Biochemist: The target is a peptidyl-prolyl cis-trans isomerase from candidate-phyla bacteria: MVKISGPFGSIARSELADSKFVTLQTTEGDIKLELDVKNTPKTAANFVLLAGKDFYNGVKFHRIMKDFMVQSGDPNSKDDDPANDGQGGPGYQFDNEKITGEYTRGTLAMANAGENTNGSQFFIMHKDTNLPKNYVIFGHVVEGLDVLDKIAETPVKDNGQGEVSQPTKDVVINKVILSSE

The starting minibinder has 65 residues: KKSFSDYLNLLLKAYEEKDAEKIKEILREAVKELGHYAPNYKRIFGELGLKEAKKVVEEFIKEIQ

The predicted pose of the binder on its target:
Amino acid sequence: MVKISGPFGSIARSELADSKFVTLQTTEGDIKLELDVKNTPKTAANFVLLAGKDFYNGVKFHRIMKDFMVQSGDPNSKDDDPANDGQGGPGYQFDNEKITGEYTRGTLAMANAGENTNGSQFFIMHKDTNLPKNYVIFGHVVEGLDVLDKIAETPVKDNGQGEVSQPTKDVVINKVILSSE
Amino acid sequence: KKSFSDYLNLLLKAYEEKDAEKIKEILREAVKELGHYAPNYKRIFGELGLKEAKKVVEEFIKEIQ
Repeated sequence: MVKISGPFGSIARSELADSKFVTLQTTEGDIKLELDVKNTPKTAANFVLLAGKDFYNGVKFHRIMKDFMVQSGDPNSKDDDPANDGQGGPGYQFDNEKITGEYTRGTLAMANAGENTNGSQFFIMHKDTNLPKNYVIFGHVVEGLDVLDKIAETPVKDNGQGEVSQPTKDVVINKVILSSE
Repeated sequence: KKSFSDYLNLLLKAYEEKDAEKIKEILREAVKELGHYAPNYKRIFGELGLKEAKKVVEEFIKEIQ
């Protein structure tokens, strides 16, 4: 039995395939993602293993830019102090898998702090953008594009560092559901 | 009417063409259409490692303040 392993832990390929759908249950509604378990098995395994530990429960969409992308996955966003949002991760980093595809509406990709610094933060594209291939693409929205739009339309303000992206109301991941369909 | 992503795509293309004056032209239009989002392009270019483009955005922001 082939296992996918990394600093995130280990999972059998068959078990990863049984968890390839991920539903983010948010305060704005549900977004269902399909993970690319075949082409990005390590990135998908990291996400599934973190979700299985309730890592994302209470995590906010802390950076929102309408007509670009919405970003989440920072455990620091669980508290009421937005000043440290965007800086946290799961306590480890892992290498990029091959980046294939385009950053089209609904694409799920890993945020990072440079090459090979994948942690727990991810973003979902709100609108097609011709970004350089710096971010591992590991899934896409299969249901809930209307919820994605609601999240992207959240009012935002300056984040204190000159970027207009800080939500003025919390958008919270309440729970993450893993499924085979 | 162009969105944030439309202007970002134009800016990325102008950077690939090494055309700093085109970058400023696009930024002037983006400020007129999108308002306060010009600083966001600075952050994105920083994240992408595009130091020359980031510097052009920084200079532009100073000019309009």

Where do they meet?

Structural biologist: Binder helices 1 and 3 cover the target's strand residues Arg63, Met65 and Phe68, and loops around Asp67, Pro132 and Val164. In our discussion, positions below 60 are the binder's and higher ones the target's. All structures and outcomes are computed; no binder has been made or measured.

Biochemist: What does Lys42Arg do in helix 3, where the lysine has no lasting target contact?

Structural biologist: Predicted binding is improved, making this variant the baseline. Arg42 only grazes the target's Gln161, which hardly explains the gain.

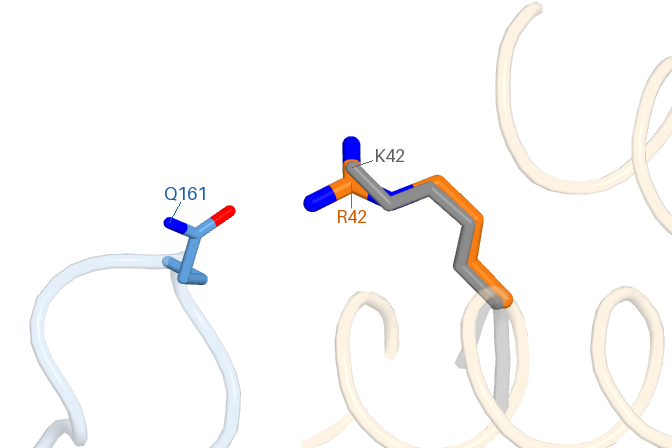
Lys42Arg beside Gln161, with the old side chain gray, the new orange and target residues blue. Each close-up shows one of several predicted models, with close polar atoms joined by dashes; the description keeps to bonds found in a majority of the models.

Biochemist: And Ser3Asn with Pro39Arg? Loop residue Ser3 rests against Asp67, and Pro39 in helix 3 against Gly162.

Structural biologist: Predicted affinity rises, and both substitutions are kept. Asn3 still meets Asp67, while Arg39 forms a salt bridge with Asp158, although Arg43 loses its bridge to Glu163. The new charge pair may help, but neither substitution is isolated.

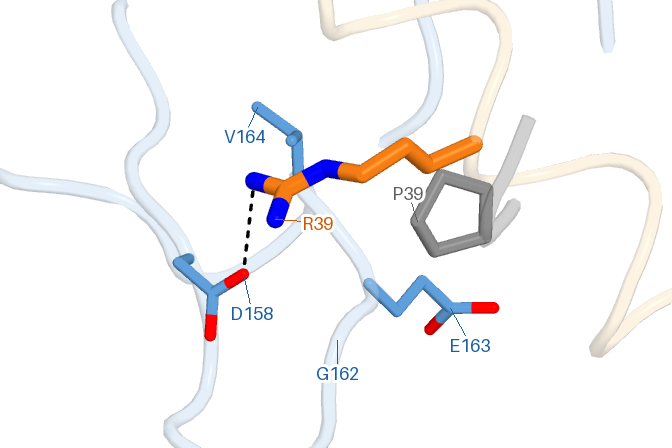
Pro39Arg near Asp158 and Gly162.

Biochemist: In helix 3, Glu47 pairs with Arg63, and Leu48 nestles against Leu131, Pro132 and Tyr135. What about Glu47Trp with Leu48Gln?

Structural biologist: Predicted binding is greatly reduced, and the binder cannot be placed reliably. Losing a salt bridge while putting a polar amide against hydrophobic residues is a plausible cause.

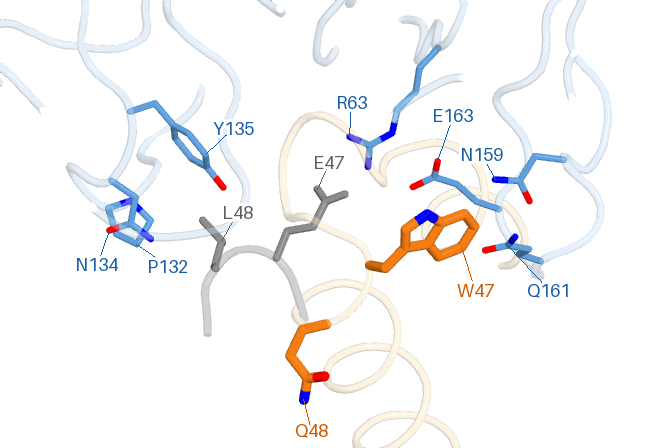
Glu47Trp and Leu48Gln overlaid on the baseline pose, near Arg63, Pro132 and Tyr135.

Biochemist: How about Leu12Phe with Leu34Gly? Leu12 in helix 1 touches Pro132; loop residue Leu34 has no regular target partner.

Structural biologist: This variant is predicted to bind better and becomes the baseline. Phe12 spreads across Asn130, Leu131 and Pro132, Gly34 stays off the target, and Arg42 gains a hydrogen bond to Gly162's backbone. The broad ring may suit that target loop, though glycine's flexibility could also contribute.

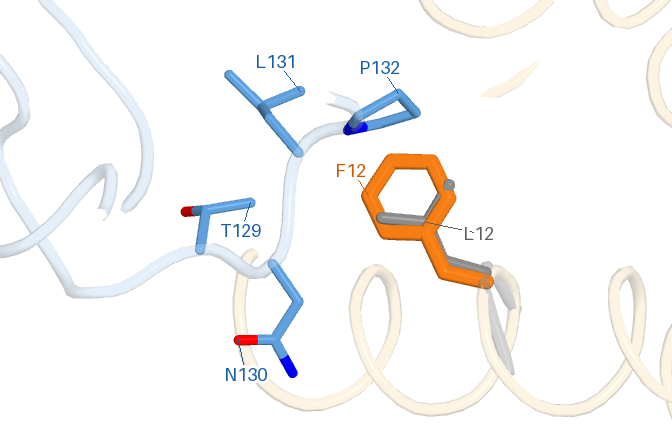
Leu12Phe beside Asn130, Leu131 and Pro132.

Biochemist: Ser5 in helix 1 hydrogen-bonds to Asp67's backbone through both its backbone and its hydroxyl, and Arg42 bonds to Gly162. What happens with Ser5Ala and Arg42Phe?

Structural biologist: Predicted affinity falls sharply. Ala5 keeps only the backbone bond, and Phe42 finds no stable partner. Neither new side chain can hydrogen-bond, which may explain their combined cost.

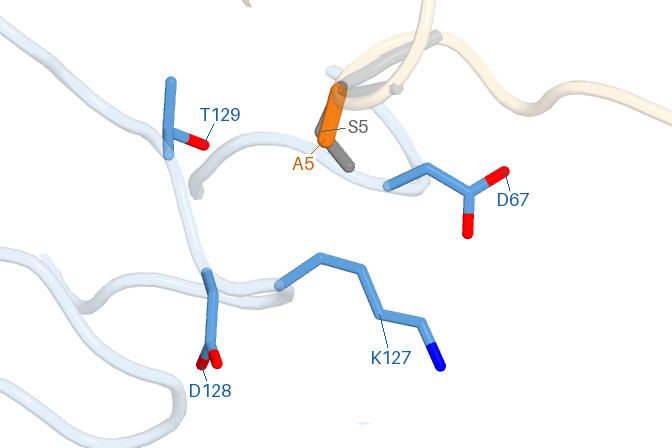
Ser5Ala near Asp67 and Thr129.

Biochemist: And Ser5Tyr with Leu48Trp, replacing the serine at Asp67 and the leucine against Leu131, Pro132, Asn134 and Tyr135?

Structural biologist: The pair is predicted to impair binding severely. No dependable complex emerges, perhaps because large rings crowd closely fitting sites.

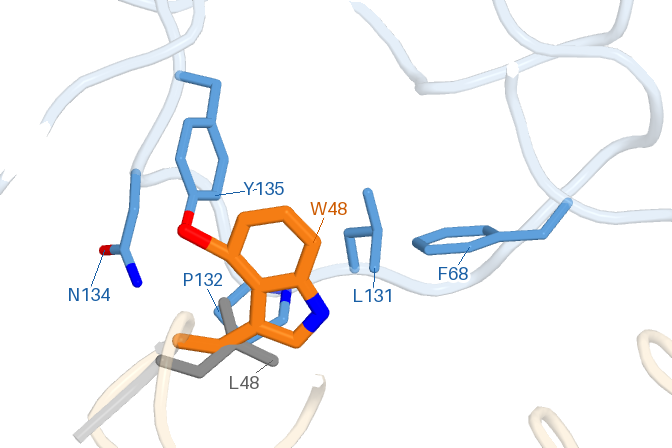
Leu48Trp near Leu131, Pro132 and Tyr135.

Biochemist: What of Arg43Tyr with Ile44Ala? In helix 3, Arg43 lies against Glu163 and Ile44 against Phe68.

Structural biologist: This variant is predicted to bind far worse, and its placement is uncertain. Alanine may leave Phe68 poorly covered, but losing a positive charge near Glu163 could matter too.

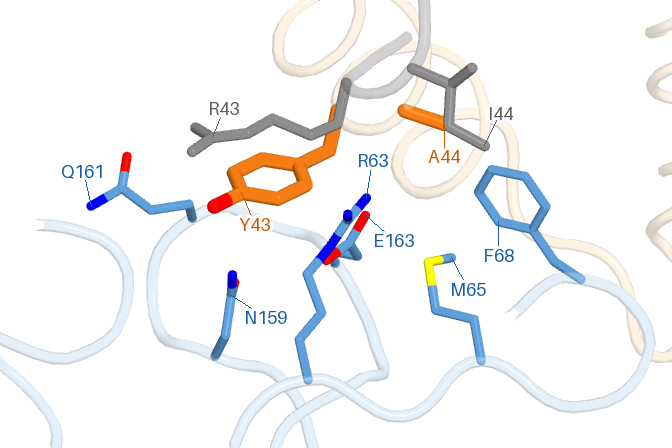
Arg43Tyr and Ile44Ala near Phe68 and Glu163.

Biochemist: What does Leu48Phe do alone, where leucine meets the loop from Leu131 to Tyr135?

Structural biologist: Predicted binding is reduced. Phe48 touches the same residues, so contacts alone give no explanation; a flat ring may fit less well than branched leucine.

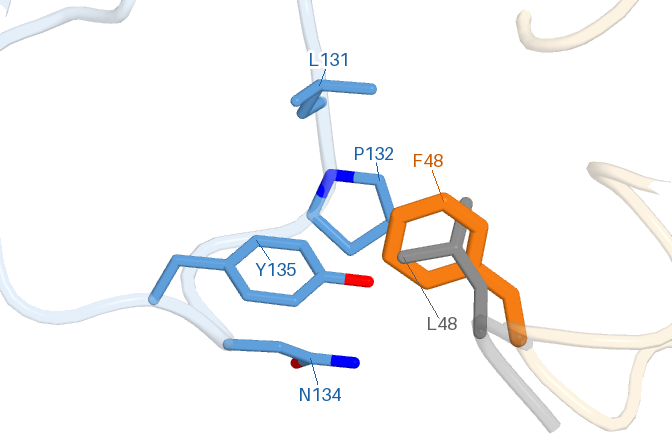
Leu48Phe beside Leu131, Pro132, Asn134 and Tyr135.

Biochemist: Arg39 pairs with Asp158, while Asn40 touches Met65 and Val164 and hydrogen-bonds to the latter's backbone. What follows from Arg39Phe with Asn40Ala?

Structural biologist: Predicted affinity falls steeply. Phe39 rests on Gly162, and Ala40 merely brushes Met65 and Glu163. Losing both polar links, along with asparagine's packing, probably loosens helix 3's hold.

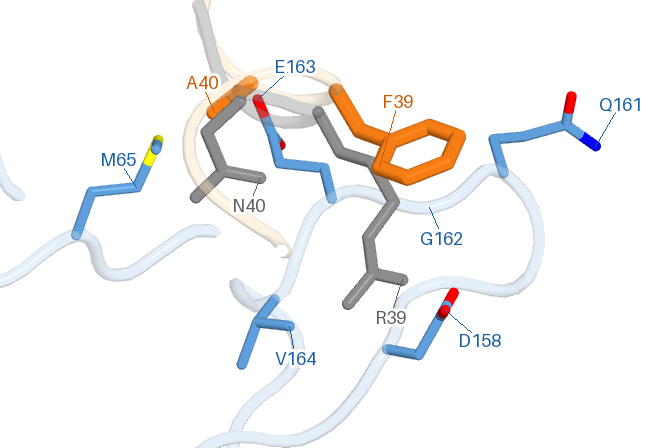
Arg39Phe and Asn40Ala near Met65, Asp158 and Val164.

Biochemist: And Arg39Tyr with Ile44Leu, changing the partners of Asp158 and Phe68?

Structural biologist: Predicted binding is essentially unchanged, so the baseline stays. Leu44 still covers Phe68, while Tyr39 just grazes Gly162. The salt bridge appears dispensable here, which points toward Asn40Ala in the previous variant without proving it responsible.

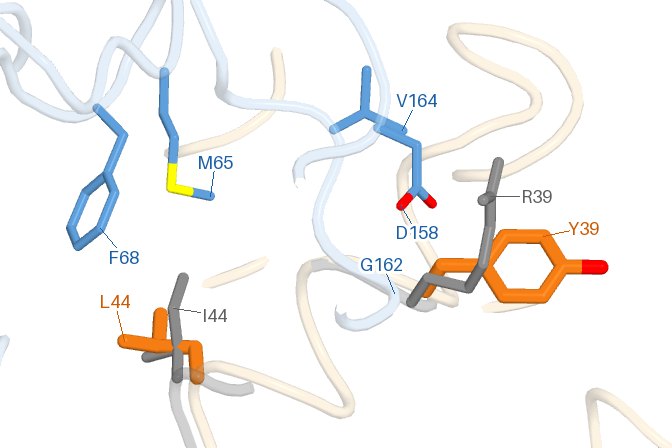
Arg39Tyr and Ile44Leu near Phe68, Asp158 and Gly162.

Biochemist: His36 in helix 3 leans on Val164. How does His36Ile fare?

Structural biologist: Predicted affinity holds about level, and the substitution is not kept. Ile36 has no persistent contact, but the binder's Tyr37 now meets Val164, possibly compensating.

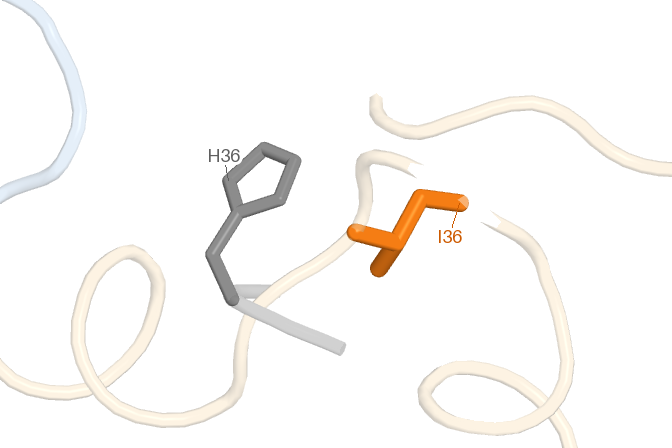
His36Ile, with the baseline binder overlaid on the variant's pose.

Biochemist: What about Leu48Arg, at the leucine touching Leu131, Pro132, Asn134 and Tyr135?

Structural biologist: It is predicted to bind much worse, with no trustworthy bound arrangement. This largely hydrophobic patch probably accommodates a long, charged side chain poorly.

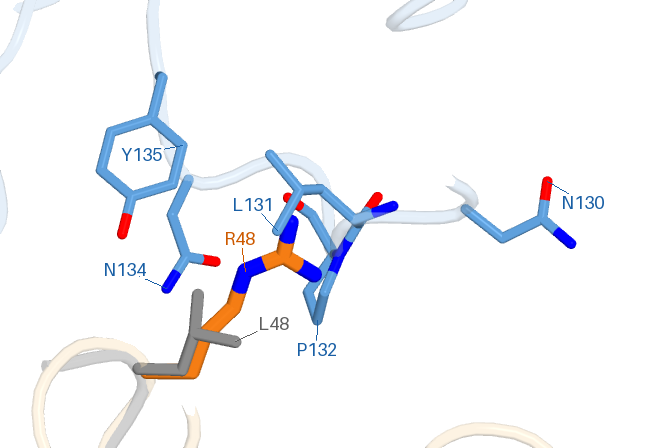
Leu48Arg overlaid on the baseline pose, near Leu131, Pro132 and Tyr135.

Biochemist: And Tyr15Ala with Leu48Phe? Tyr15 in helix 1 has no consistent target contact, and Leu48 sits on that same patch.

Structural biologist: Predicted affinity falls. Ala15 stays clear of the target, and Phe48 keeps leucine's neighbors. The result resembles Leu48Phe alone, suggesting that the ring is responsible.

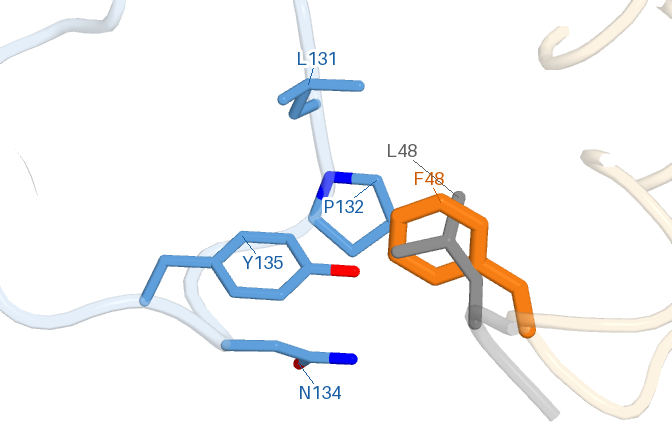
Leu48Phe with Leu131, Pro132, Asn134 and Tyr135.

Biochemist: Ser5 and Asn40 bond to the backbones of Asp67 and Val164, respectively. What do Ser5Asn and Asn40Arg do?

Structural biologist: Together they are predicted to impair binding greatly, leaving the binder's position unresolved. Both replacements are polar but longer, so they may miss the geometry those bonds require.

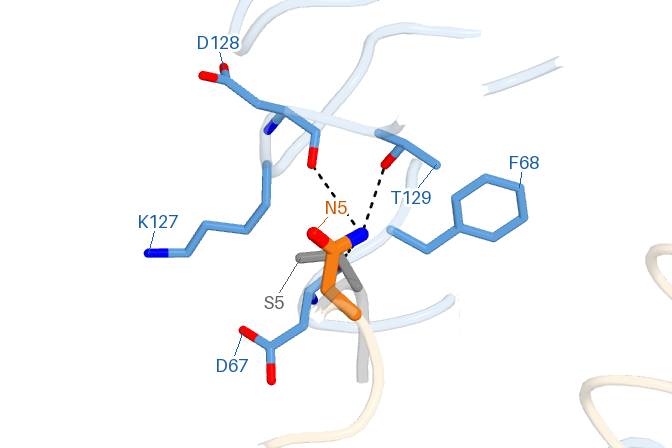
Ser5Asn near Asp67, Phe68 and Thr129.

Biochemist: And Ser5Tyr alone, replacing the serine bonded to Asp67?

Structural biologist: Predicted binding is drastically reduced, and no reliable complex results. Tyrosine carries its hydroxyl on a bulky ring, probably too far out to stand in for serine's.

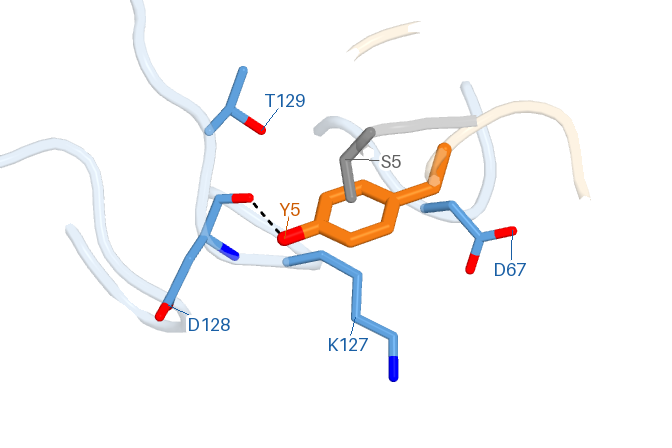
Ser5Tyr near Asp67, Lys127, Asp128 and Thr129.

Biochemist: How about Phe12Arg with Glu47Ile? Phe12 covers Asn130 through Pro132, and Glu47 pairs with Arg63 near the like-charged Glu163.

Structural biologist: Predicted affinity falls a long way, and the binding mode is unclear. Lost ring packing and a lost salt bridge may outweigh any relief of repulsion, though their shares are unknown.

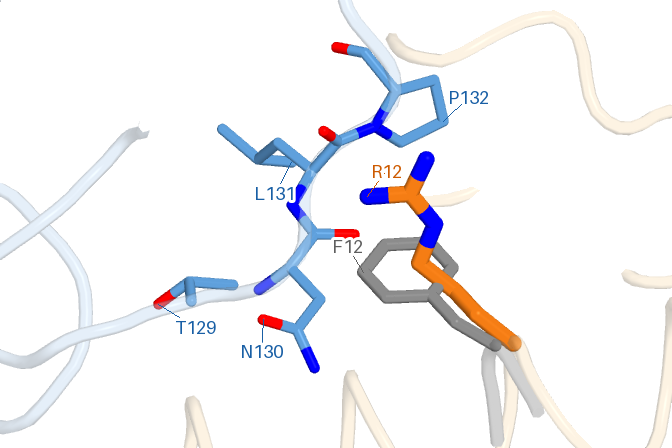
Phe12Arg overlaid on the baseline pose, near Asn130, Leu131 and Pro132.

Biochemist: And Phe12Leu with Glu58Asp? Phe12 lies along that same loop, while Glu58 in helix 4 has no settled target contact.

Structural biologist: Predicted binding is about unchanged, and neither substitution is kept. Leu12 only skims the loop, Asp58 stays away, and Ile44 gains contact with Met65. This cautions against crediting the earlier gain to Phe12 alone.

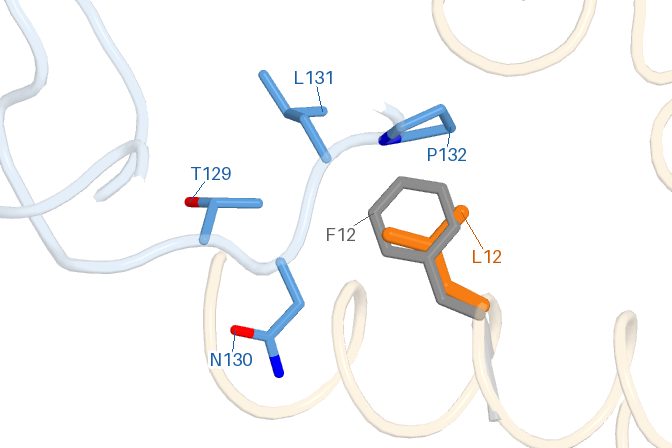
Phe12Leu beside Asn130, Leu131 and Pro132.

Biochemist: Which design is best overall?

Structural biologist: The baseline carrying Ser3Asn, Leu12Phe, Leu34Gly, Pro39Arg and Lys42Arg. It is predicted to bind far better than the start, with a confidently modeled interface: KKNFSDYLNLLFKAYEEKDAEKIKEILREAVKEGGHYARNYRRIFGELGLKEAKKVVEEFIKEIQ

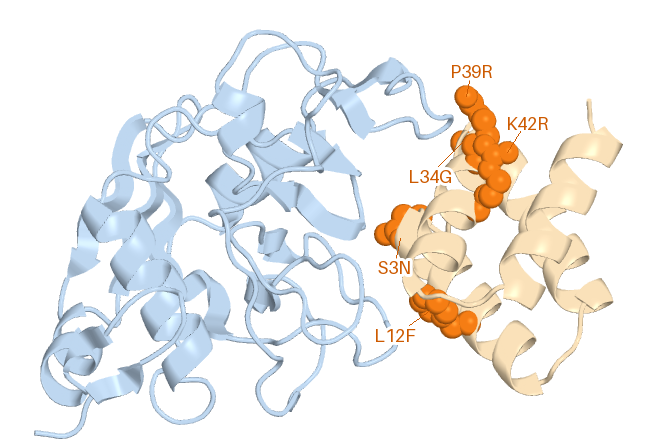
The whole complex, with the target pale blue, the binder pale orange and side chains that differ from the start as orange spheres.

Biochemist: What does this target want from a binder?

Structural biologist: The predictions favor a hydrophobic center flanked by hydrogen bonds to the target's backbone. Binder Phe4 and Leu8, neither varied here, join Ile44 around the target's Phe68, and leucine appears acceptable at 44. Leucine is preferred at 48, against Leu131, Pro132 and Tyr135, while position 12 accepts phenylalanine or leucine.

They also favor small, polar Ser5 at Asp67 and, on evidence from paired substitutions only, Asn40 at Val164 and Glu47 opposite Arg63. Arginine is preferred over lysine at 42, while positions 36 and 39 look more forgiving. They disfavor bulk at 5, rings or charge at 48, and combinations that strip away helix 3's packing and polar links.